Mutating an antibody Fv against a sigma-70 family RNA polymerase sigma factor

Target, a sigma-70 family RNA polymerase sigma factor: MFEINMTINERLRDIRDLKDAISSLENDKLELEKTYPVQSRRIRKKKARLLVAIRGIKVKRQRMIDLINQLSDENQRKILTLQYIEGVKDKHLVEVSGLKDYREVSSIRQKAIKNLERLQKQLEQPQA

Starting Fv, with VH and VL each numbered sequentially: VH: QITLKESGPTLVKPTQTLTLTCTFSGFPLSDPFVAISWIRQPPGKALEWLASIYSVVLVFYNPSLKSRLTVTKDTSKNQVVLTMTNMDPVDTATYYCARMRRRYFDYWGQGTLVTVSS VL: DIQMTQSPSSLSTSVGDRVTITCRASQDIDYYLAWYQQKPGKAPKLLIYDTTTLHSGVASRFSGSGSGTDFTFTISSLQPEDVATYFCQQGDTNPWTFGQGTKLEIK

Here is the predicted structure of the unmutated complex.
Amino acid sequence: MFEINMTINERLRDIRDLKDAISSLENDKLELEKTYPVQSRRIRKKKARLLVAIRGIKVKRQRMIDLINQLSDENQRKILTLQYIEGVKDKHLVEVSGLKDYREVSSIRQKAIKNLERLQKQLEQPQA
Amino acid sequence: QITLKESGPTLVKPTQTLTLTCTFSGFPLSDPFVAISWIRQPPGKALEWLASIYSVVLVFYNPSLKSRLTVTKDTSKNQVVLTMTNMDPVDTATYYCARMRRRYFDYWGQGTLVTVSS
Amino acid sequence: DIQMTQSPSSLSTSVGDRVTITCRASQDIDYYLAWYQQKPGKAPKLLIYDTTTLHSGVASRFSGSGSGTDFTFTISSLQPEDVATYFCQQGDTNPWTFGQGTKLEIK
């Protein structure tokens, strides 16, 4: 959430990038631990830097998950969670969601995004 | 005004290490949303992504080249440095730095041709 | 790695004609597809991202469509300044990969 005018679609798509970054940094941390099982002061400092980055990115991702969970409609929460949190490809959303057809999935998704836009604007009101 | 510019040697001998610098302005790097990427294009061939750097700790590499690549950022400068070890004539290409945002390369430097001659 | 295959490899047509270039991905990339224009001796220029969205400052005669594995790039009315090589790029899965390009010329 780096710009007040950033679209909700852009923010939802960021969730996947945040997940990928977390996975990359956690892999780096594990590789560091494997390479240096006895940790010097320098290695502990390097590991601490990775942990700080991982935690910061997890907080950003969790904020978006929490925003989705503020939606009152169960199907709106379900569709956004399947697509942006669980990474279900667009063509599979009908099958995985158990909804009637893609038109229904698309309608629910559009309503969910509009509701998130309203909620995001309310939460990001300027501080005078 | 978003700008990127590559600098470094234009001629490298086989087995030597290539070092290129990307100087950029008009935008910050943002972990994990905005990166500087290195991309190369051999003469007459397709573009090949090499690496993307978001921060001192968050860097992604092309798996096929990862053992030869290192990308770093100077914390006090708007500069990113690529090193590529054990250069070979097949590595002759134009090397670009570009801004990556949301998985796409929206602003590019002019590129620099690096020739690896045997 | 996801292979991106463009068709045709080259195309020669007249000013004012509709141009269509296709890009096929070796696996489902959802909508994570971009199109670039590259003129000789110049860096690529991003035209379209997320399959259909025009990048800032790009003329409305350019458009994109498709999903999954099959994507289409269209120039509605070819202009002389559109002579270039056009590339697709997938943004779904690391490593990011590009098509081999389509060289567009005017008759």
């Amino acid at each position: 959430m780096f710009e007040i005018n950033m679209t909700i679609n852009e923010r939802l798509r960021d969730i996947r990038d945040l997940k990928d970054a977390i996975s990359s940094l956690e892999n780096d941390k594990l590789e560091l631990e494997k390479t240096y099982p006895v940790q010097s002061r320098r290695i502990r400092k390097k590991k601490a830097r990775l942990l700080v980055a991982i935690r910061g990115i997890k907080v950003k991702r969790q904020r978006m998950i929490d925003l989705i969970n503020q939606l009152s409609d169960e199907n709106q929460r379900k569709i956004l969670t399947l697509q942006y949190i669980e990474g279900v490809k667009d063509k599979h959303l009908v099958e995985v969601s158990g909804l009637k057809d893609y038109r229904e999935v698309s309608s629910i998704r559009q309503k969910a995004i509009k509701n998130l836009e309203r909620l995001q604007k309310q939460l990001e009101q300027p501080q005078a | 005004q978003i700008t990127l510019k590559e600098s470094g040697p234009t001629l490298v001998k086989p087995t030597q290490t290539l070092t290129l610098t990307c100087t950029f302005s008009g935008f910050p790097l943002s972990d994990p949303f905005v990166a500087i990427s290195w991309i190369r294009q051999p003469p007459g061939k397709a573009l090949e992504w090499l690496a993307s750097i978001y921060s001192v700790v968050l860097v992604f590499y092309n798996p096929s080249l990862k053992s030869r690549l290192t990308v770093t950022k100077d914390t006090s400068k708007n500069q990113v440095v690529l090193t590529m070890t054990n250069m070979d004539p097949v590595d002759t290409a134009t090397y670009y730095c570009a801004r990556m945002r949301r998985r796409y390369f929206d602003y590019w430097g002019q590129g620099t041709l690096v020739t690896v001659s045997s | 790695d996801i292979q991106m295959t463009q068709s045709p490899s080259s195309l020669s047509t007249s000013v004012g004609d509709r141009v269509t270039i296709t890009c096929r991905a070796s696996q489902d990339i959802d909508y994570y597809l971009a199109w670039y224009q590259q003129k000789p001796g110049k860096a690529p220029k991003l035209l379209i991202y997320d399959t259909t969205t025009l990048h800032s400052g790009v003329a409305s005669r350019f458009s994109g469509s498709g999903s999954g594995t099959d994507f289409t790039f269209t120039i509605s009315s070819l202009q002389p300044e559109d002579v270039a090589t056009y590339f697709c790029q997938q943004g779904d899965t690391n490593p990011w990969t590009f098509g081999q390009g389509t060289k567009l010329e005017i008759k």

All structures and binding outcomes here are computed predictions, not measurements.

1. The first mutant is VH D31->R in CDR-H1, where the aspartate has a backbone hydrogen bond with target K60. With this mutation, the predicted hold on the target is essentially unchanged. The arginine finds no steady partner, so that hydrogen bond seems dispensable. The starting Fv remains the working design.

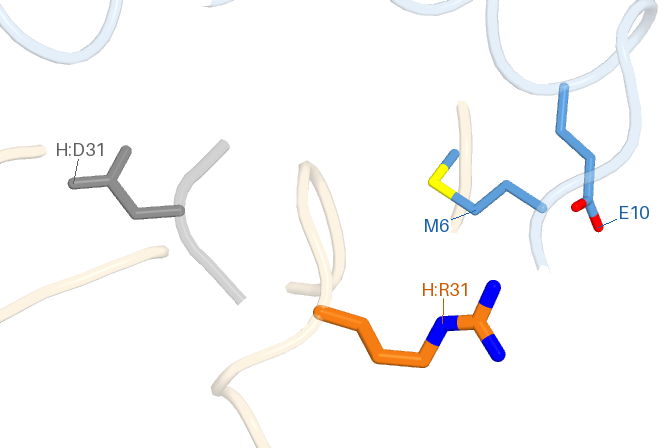
VH D31->R near target M6 and E10, with the old side chain (overlaid on the new pose) gray, the new one orange and target residues blue. In every panel, a dashed line is a polar contact in that particular model; some don't hold up in repeat predictions, and the text doesn't count them.

2. Next come VH S30->D, A35->G and V57->G. S30 grazes target F2, A35 has no steady contact, and V57 rests against target L25 and L50. This one is probably far looser than the working design. No reliable pose emerges, so there are no new contacts to read. Lost hydrophobic packing and the flexibility of two glycines are plausible causes.

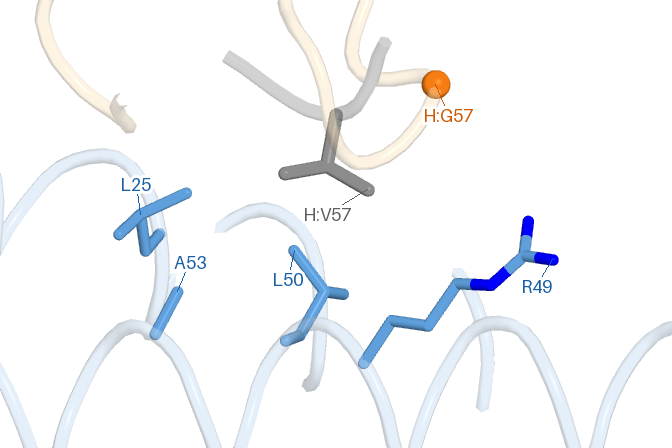
VH V57->G with target L25, R49, L50 and A53.

3. This mutant combines VH P32->I, VH V56->D and VL I29->V. The proline lies against target D17, L18 and A21, while the other two have no steady partner. Predicted target engagement improves, and all three mutations enter the working design. VH I32 meets target L18 and I57, VH D56 forms a salt bridge with target R49, and VL V29 brushes target K89. A better hydrophobic fit and a new charge pair could both help, but neither is tested alone.

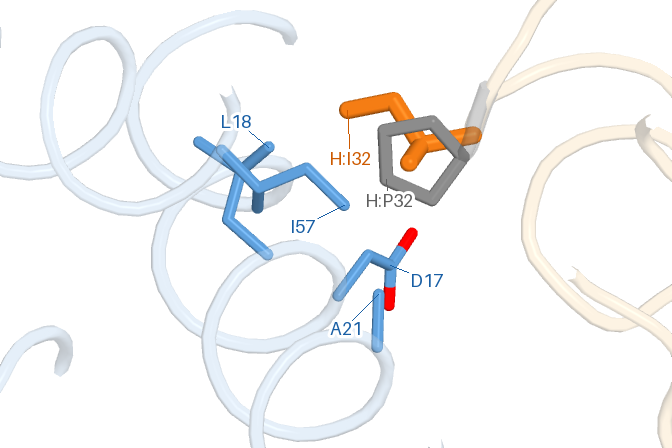
VH P32->I with target D17, L18, A21 and I57.

4. VH R101->Y replaces a CDR-H3 arginine paired with target E10. Introducing it is expected to leave binding about the same, and it is not kept. The tyrosine only skims E10, and VH R103 loses its salt bridge to target D20. The contacts do not explain why these losses are tolerated.

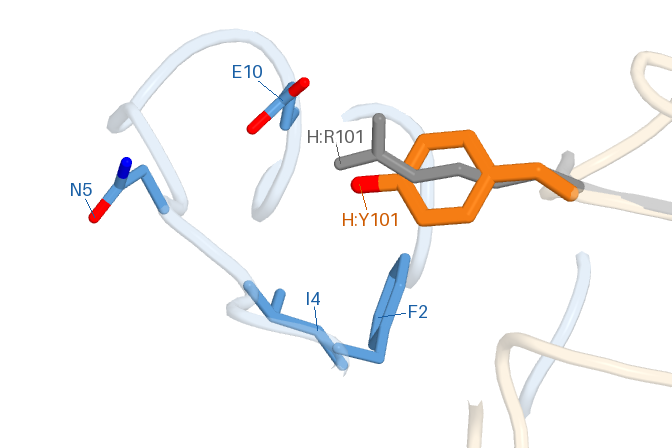
VH R101->Y with target F2, I4, N5 and E10.

5. VL Y31->S shrinks a CDR-L1 residue in light contact with target R13 and Q83. The variant is predicted to bind much like the working design, which stays as it is. The serine hydrogen-bonds to R13 and VL Y32 settles against the same arginine, perhaps making up for the missing ring.

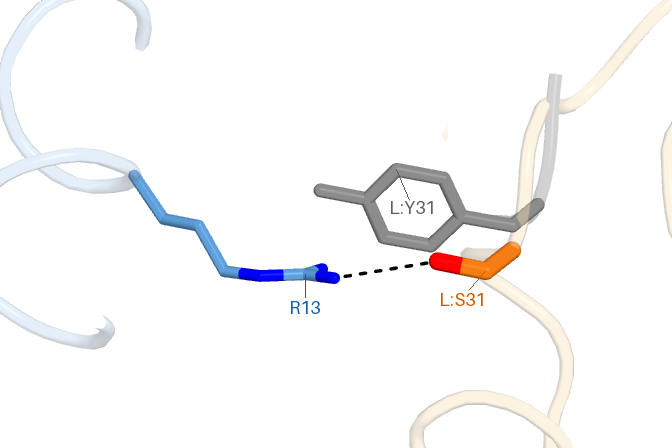
VL Y31->S with target R13.

6. VH R103->K changes a CDR-H3 arginine that bridges target D17 and D20 but also presses against the positive target R16. With lysine here, the modelled hold tightens, and the mutation joins the working design. K103 keeps the D20 salt bridge and lies against D17, while R16 switches its salt bridge from VL D92 to VL D30. VH R101 also gains a bridge to target D14. The smaller cation probably serves the acidic patch with less repulsion from R16.

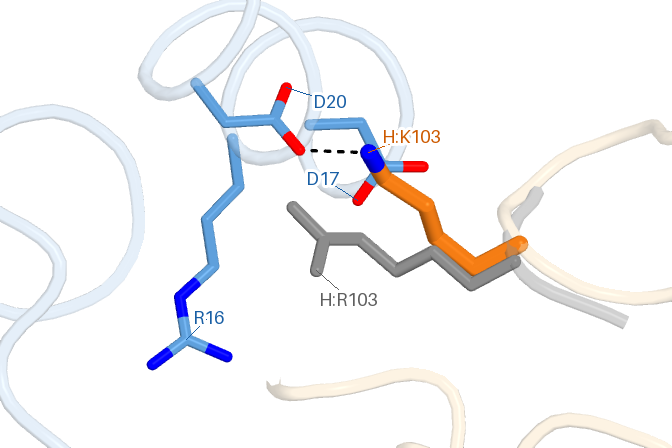
VH R103->K with target R16, D17 and D20.

7. Here VH F33->L, V57->I and R101->Y come together. F33 touches target D14, L18 and K60, V57 touches target L25, R49 and L50, and R101 pairs with D14. The combination is probably looser than the working design. I57 keeps the same neighbors, VH positions 32 and 33 both lose K60, and Y101 offers D14 only a hydrogen bond. Either the reduced packing or the lost charge pair could be responsible.

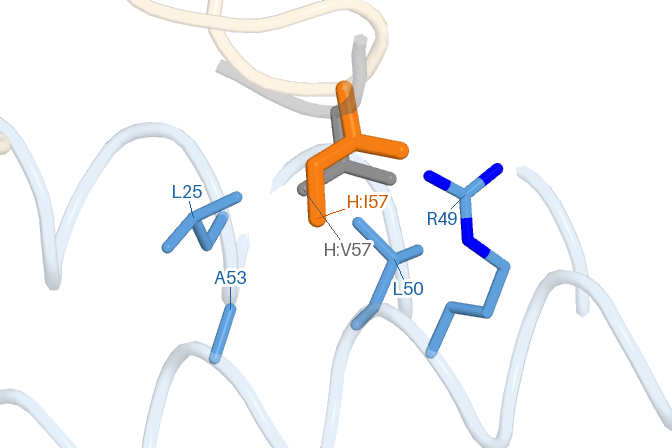
VH V57->I with target L25, R49, L50 and A53.

8. VH F33->L now appears alone, removing the ring that contacts target D14, L18 and K60. Computed engagement is comparable to that of the working design, which keeps phenylalanine. Leucine still covers D14 and L18, so an aliphatic side chain seems sufficient. This mutation by itself does not account for mutant 7.

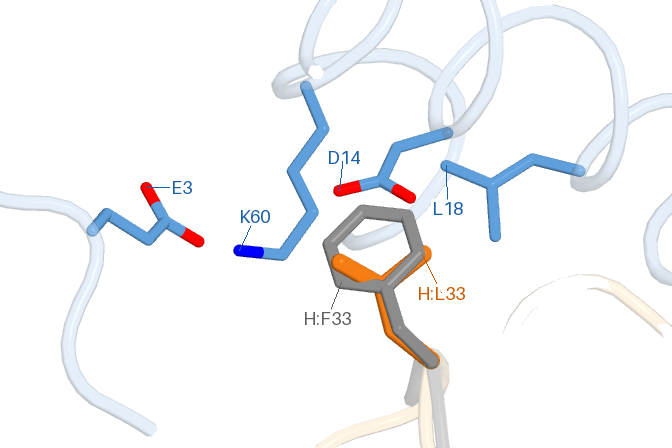
VH F33->L with target E3, D14, L18 and K60.

9. VH R102->Y replaces a CDR-H3 arginine that lies along target E10 and forms a salt bridge with target D14. Introducing it is predicted to lower binding. The tyrosine packs and makes backbone hydrogen bonds with target E10 and R13, but its bridge to D14 is gone, as is the one from VL D30 to target R16. The new neutral contacts apparently cannot replace those charge pairs.

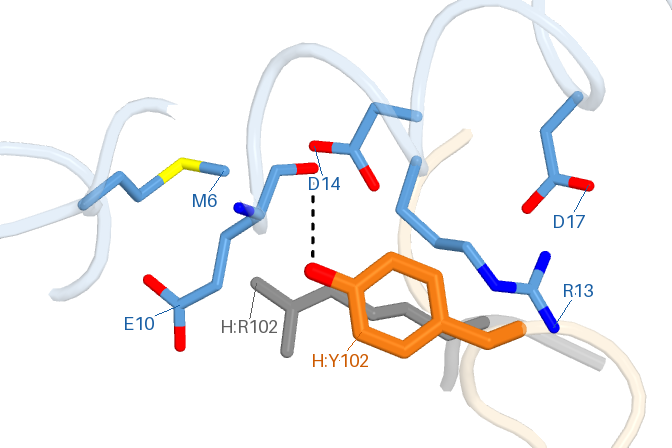
VH R102->Y with target M6, E10, R13, D14 and D17.

10. VH R101->I removes the other arginine paired with target D14. This variant is a weaker predicted binder than the working design. Isoleucine makes no steady target contact, and VL Y31 loses touch with target R16. Tyrosine is tolerated here in mutant 4, where R101 pairs with target E10, so the charge may matter more once it reaches D14.

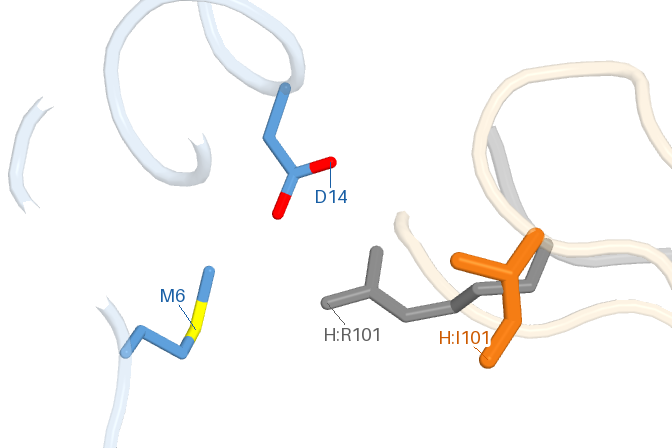
VH R101->I with target M6 and D14.

11. VH F33->L and R101->Y return alongside VL H55->F. F33 sits against target D14, L18 and K60, R101 bridges D14, and H55 has no steady target contact. With these three, the predicted hold loosens. L33 keeps D14 and L18, Y101 hydrogen-bonds to D14, and F55 finds no partner. As in mutants 7 and 10, the lost R101 salt bridge is a reasonable suspect, though it is not isolated here.

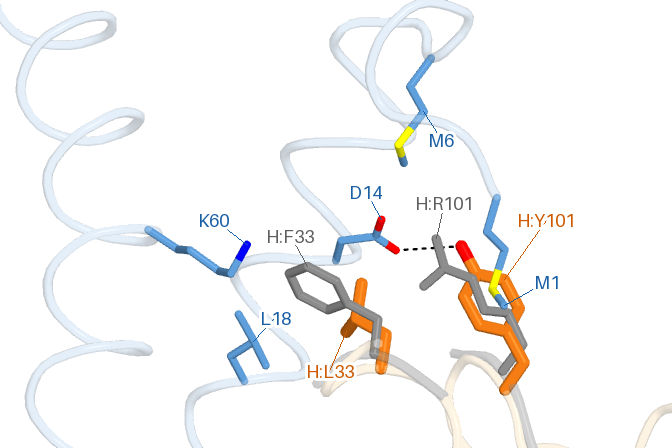
VH F33->L and R101->Y with target M1, M6, D14, L18 and K60.

12. VH R101->H, VH R102->S and VL W96->R replace both arginines on target D14 and a CDR-L3 tryptophan that grazes target D20. The modelled complex is probably looser than the working design's. The pose shifts, with H101 against target M6, S102 hydrogen-bonded to target R13 and D14, and R96 paired with target D17. That new salt bridge seems not to compensate for the two lost at D14.

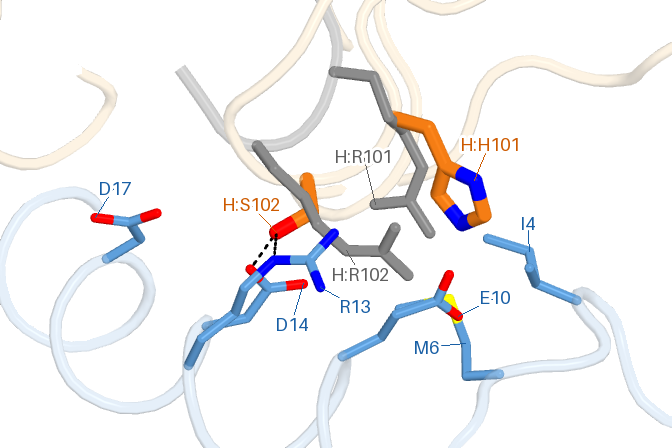
VH R102->S and R101->H with target I4, M6, E10, R13, D14 and D17.

13. This mutant carries VL D30->N, Y32->L and D50->N. D30 pairs with target R16 and contacts target K89 and D90, Y32 hydrogen-bonds to target D17, and D50 pairs with target R13. Predicted engagement is greatly reduced. N30 keeps K89 and D90, but L32 only brushes R16 and N50 hardly reaches R13. Neutralizing the two acids that face these arginines is a likely cost, although the lost tyrosine hydrogen bond may contribute.

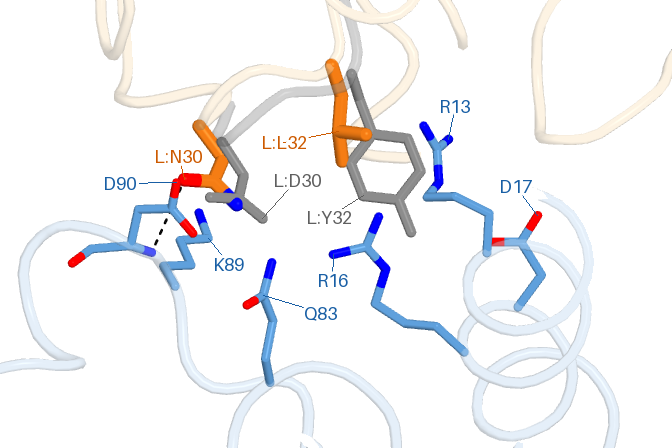
VL D30->N and Y32->L with target R13, R16, D17, Q83, K89 and D90.

14. VH F33->Q, L58->I and K103->A alter all three VH binding loops. F33 contacts target D14, L18 and K60, L58 covers target A21 and L25, and K103 engages target D17 and D20. Introducing them is expected to lower binding sharply. The Fv shifts, leaving Q33 on target M6, I58 on target L25 and A53, and A103 without a partner. Losing both the hydrophobic cover on L18 and the D20 salt bridge could explain the drop.

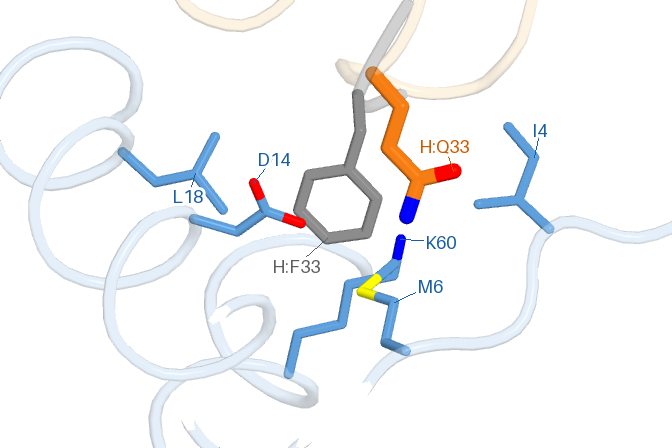
VH F33->Q with target I4, M6, D14, L18 and K60.

15. VH I32->W and R102->Y are combined with VL Y32->E. The isoleucine touches target L18, I57 and K60, the arginine target E10 and D14, and the tyrosine target D17. The variant is predicted to be a far weaker binder than the working design. W32 meets target G56 in place of I57, Y102 gives up D14, and E32 bridges target R13 and R16. Meanwhile VH F33 loses L18, VH R101 loses its D14 bridge and VL D30 loses its R16 bridge. The new charge pairs seem to be outweighed by disruption across several loops.

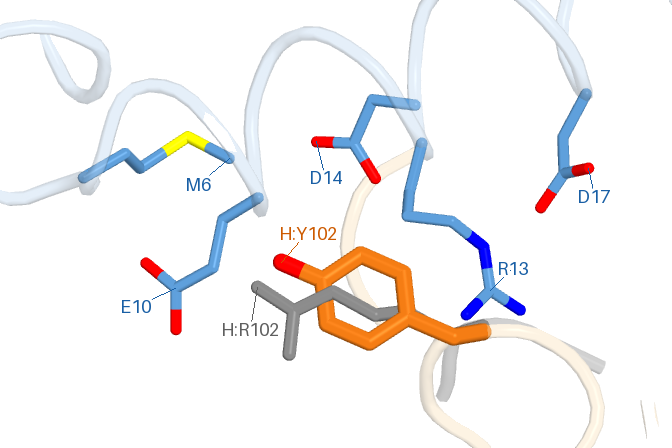
VH R102->Y with target M6, E10, R13, D14 and D17.

16. VL T51->A trims a CDR-L2 residue with no steady target contact. With alanine, the computed hold is about the same, and the mutation is not kept. The position still has no partner, which probably explains the tolerance. VH R102 gains a salt bridge to target E10 without evident benefit.

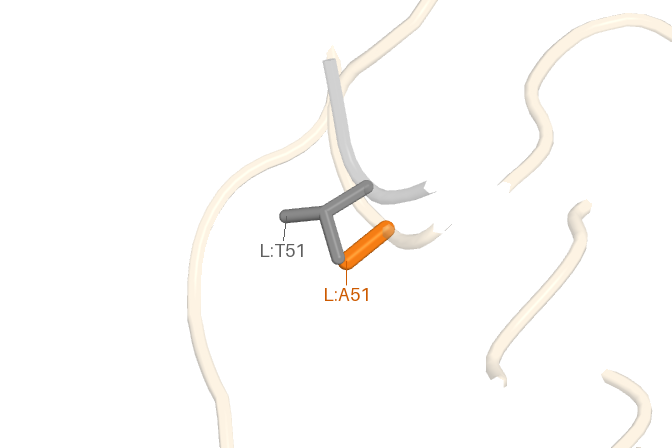
VL T51->A, with no target residue close enough to be drawn.

The best design overall is mutant 6, which carries VH P32->I, V56->D and R103->K plus VL I29->V. Its interface is confidently modelled, and it is predicted to bind far better than the starting Fv.

Final sequence: VH: QITLKESGPTLVKPTQTLTLTCTFSGFPLSDIFVAISWIRQPPGKALEWLASIYSDVLVFYNPSLKSRLTVTKDTSKNQVVLTMTNMDPVDTATYYCARMRRKYFDYWGQGTLVTVSS VL: DIQMTQSPSSLSTSVGDRVTITCRASQDVDYYLAWYQQKPGKAPKLLIYDTTTLHSGVASRFSGSGSGTDFTFTISSLQPEDVATYFCQQGDTNPWTFGQGTKLEIK

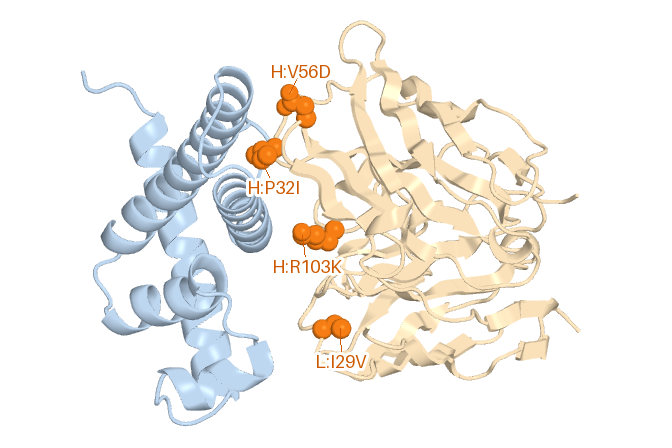
The whole final complex, with the target pale blue, the binder pale orange and the side chains that differ from the start as orange spheres.

For this target, the predictions favor hydrophobic packing beside well-matched charges. VH I32 and F33 cover the area around target L18, with leucine also tolerated at 33, while VH V57 and L58 cover target A21, L25 and L50. VH D56 pairs with target R49 at the edge of that patch. CDR-H3 does best with cations: arginines at VH 101 and 102 for target D14, and lysine at VH 103, which reaches target D20 without crowding target R16. VL supplies the opposite charge, with D30 and D50 facing target R16 and R13, while VL 31 and 51 accept smaller residues.

The predictions argue against replacing either arginine that pairs with target D14 with a neutral residue. On the less direct evidence of combined mutations, they also discourage neutralizing those VL acids, or placing glycine at VH 57, a polar residue at VH 33, tryptophan at VH 32 or alanine at VH 103.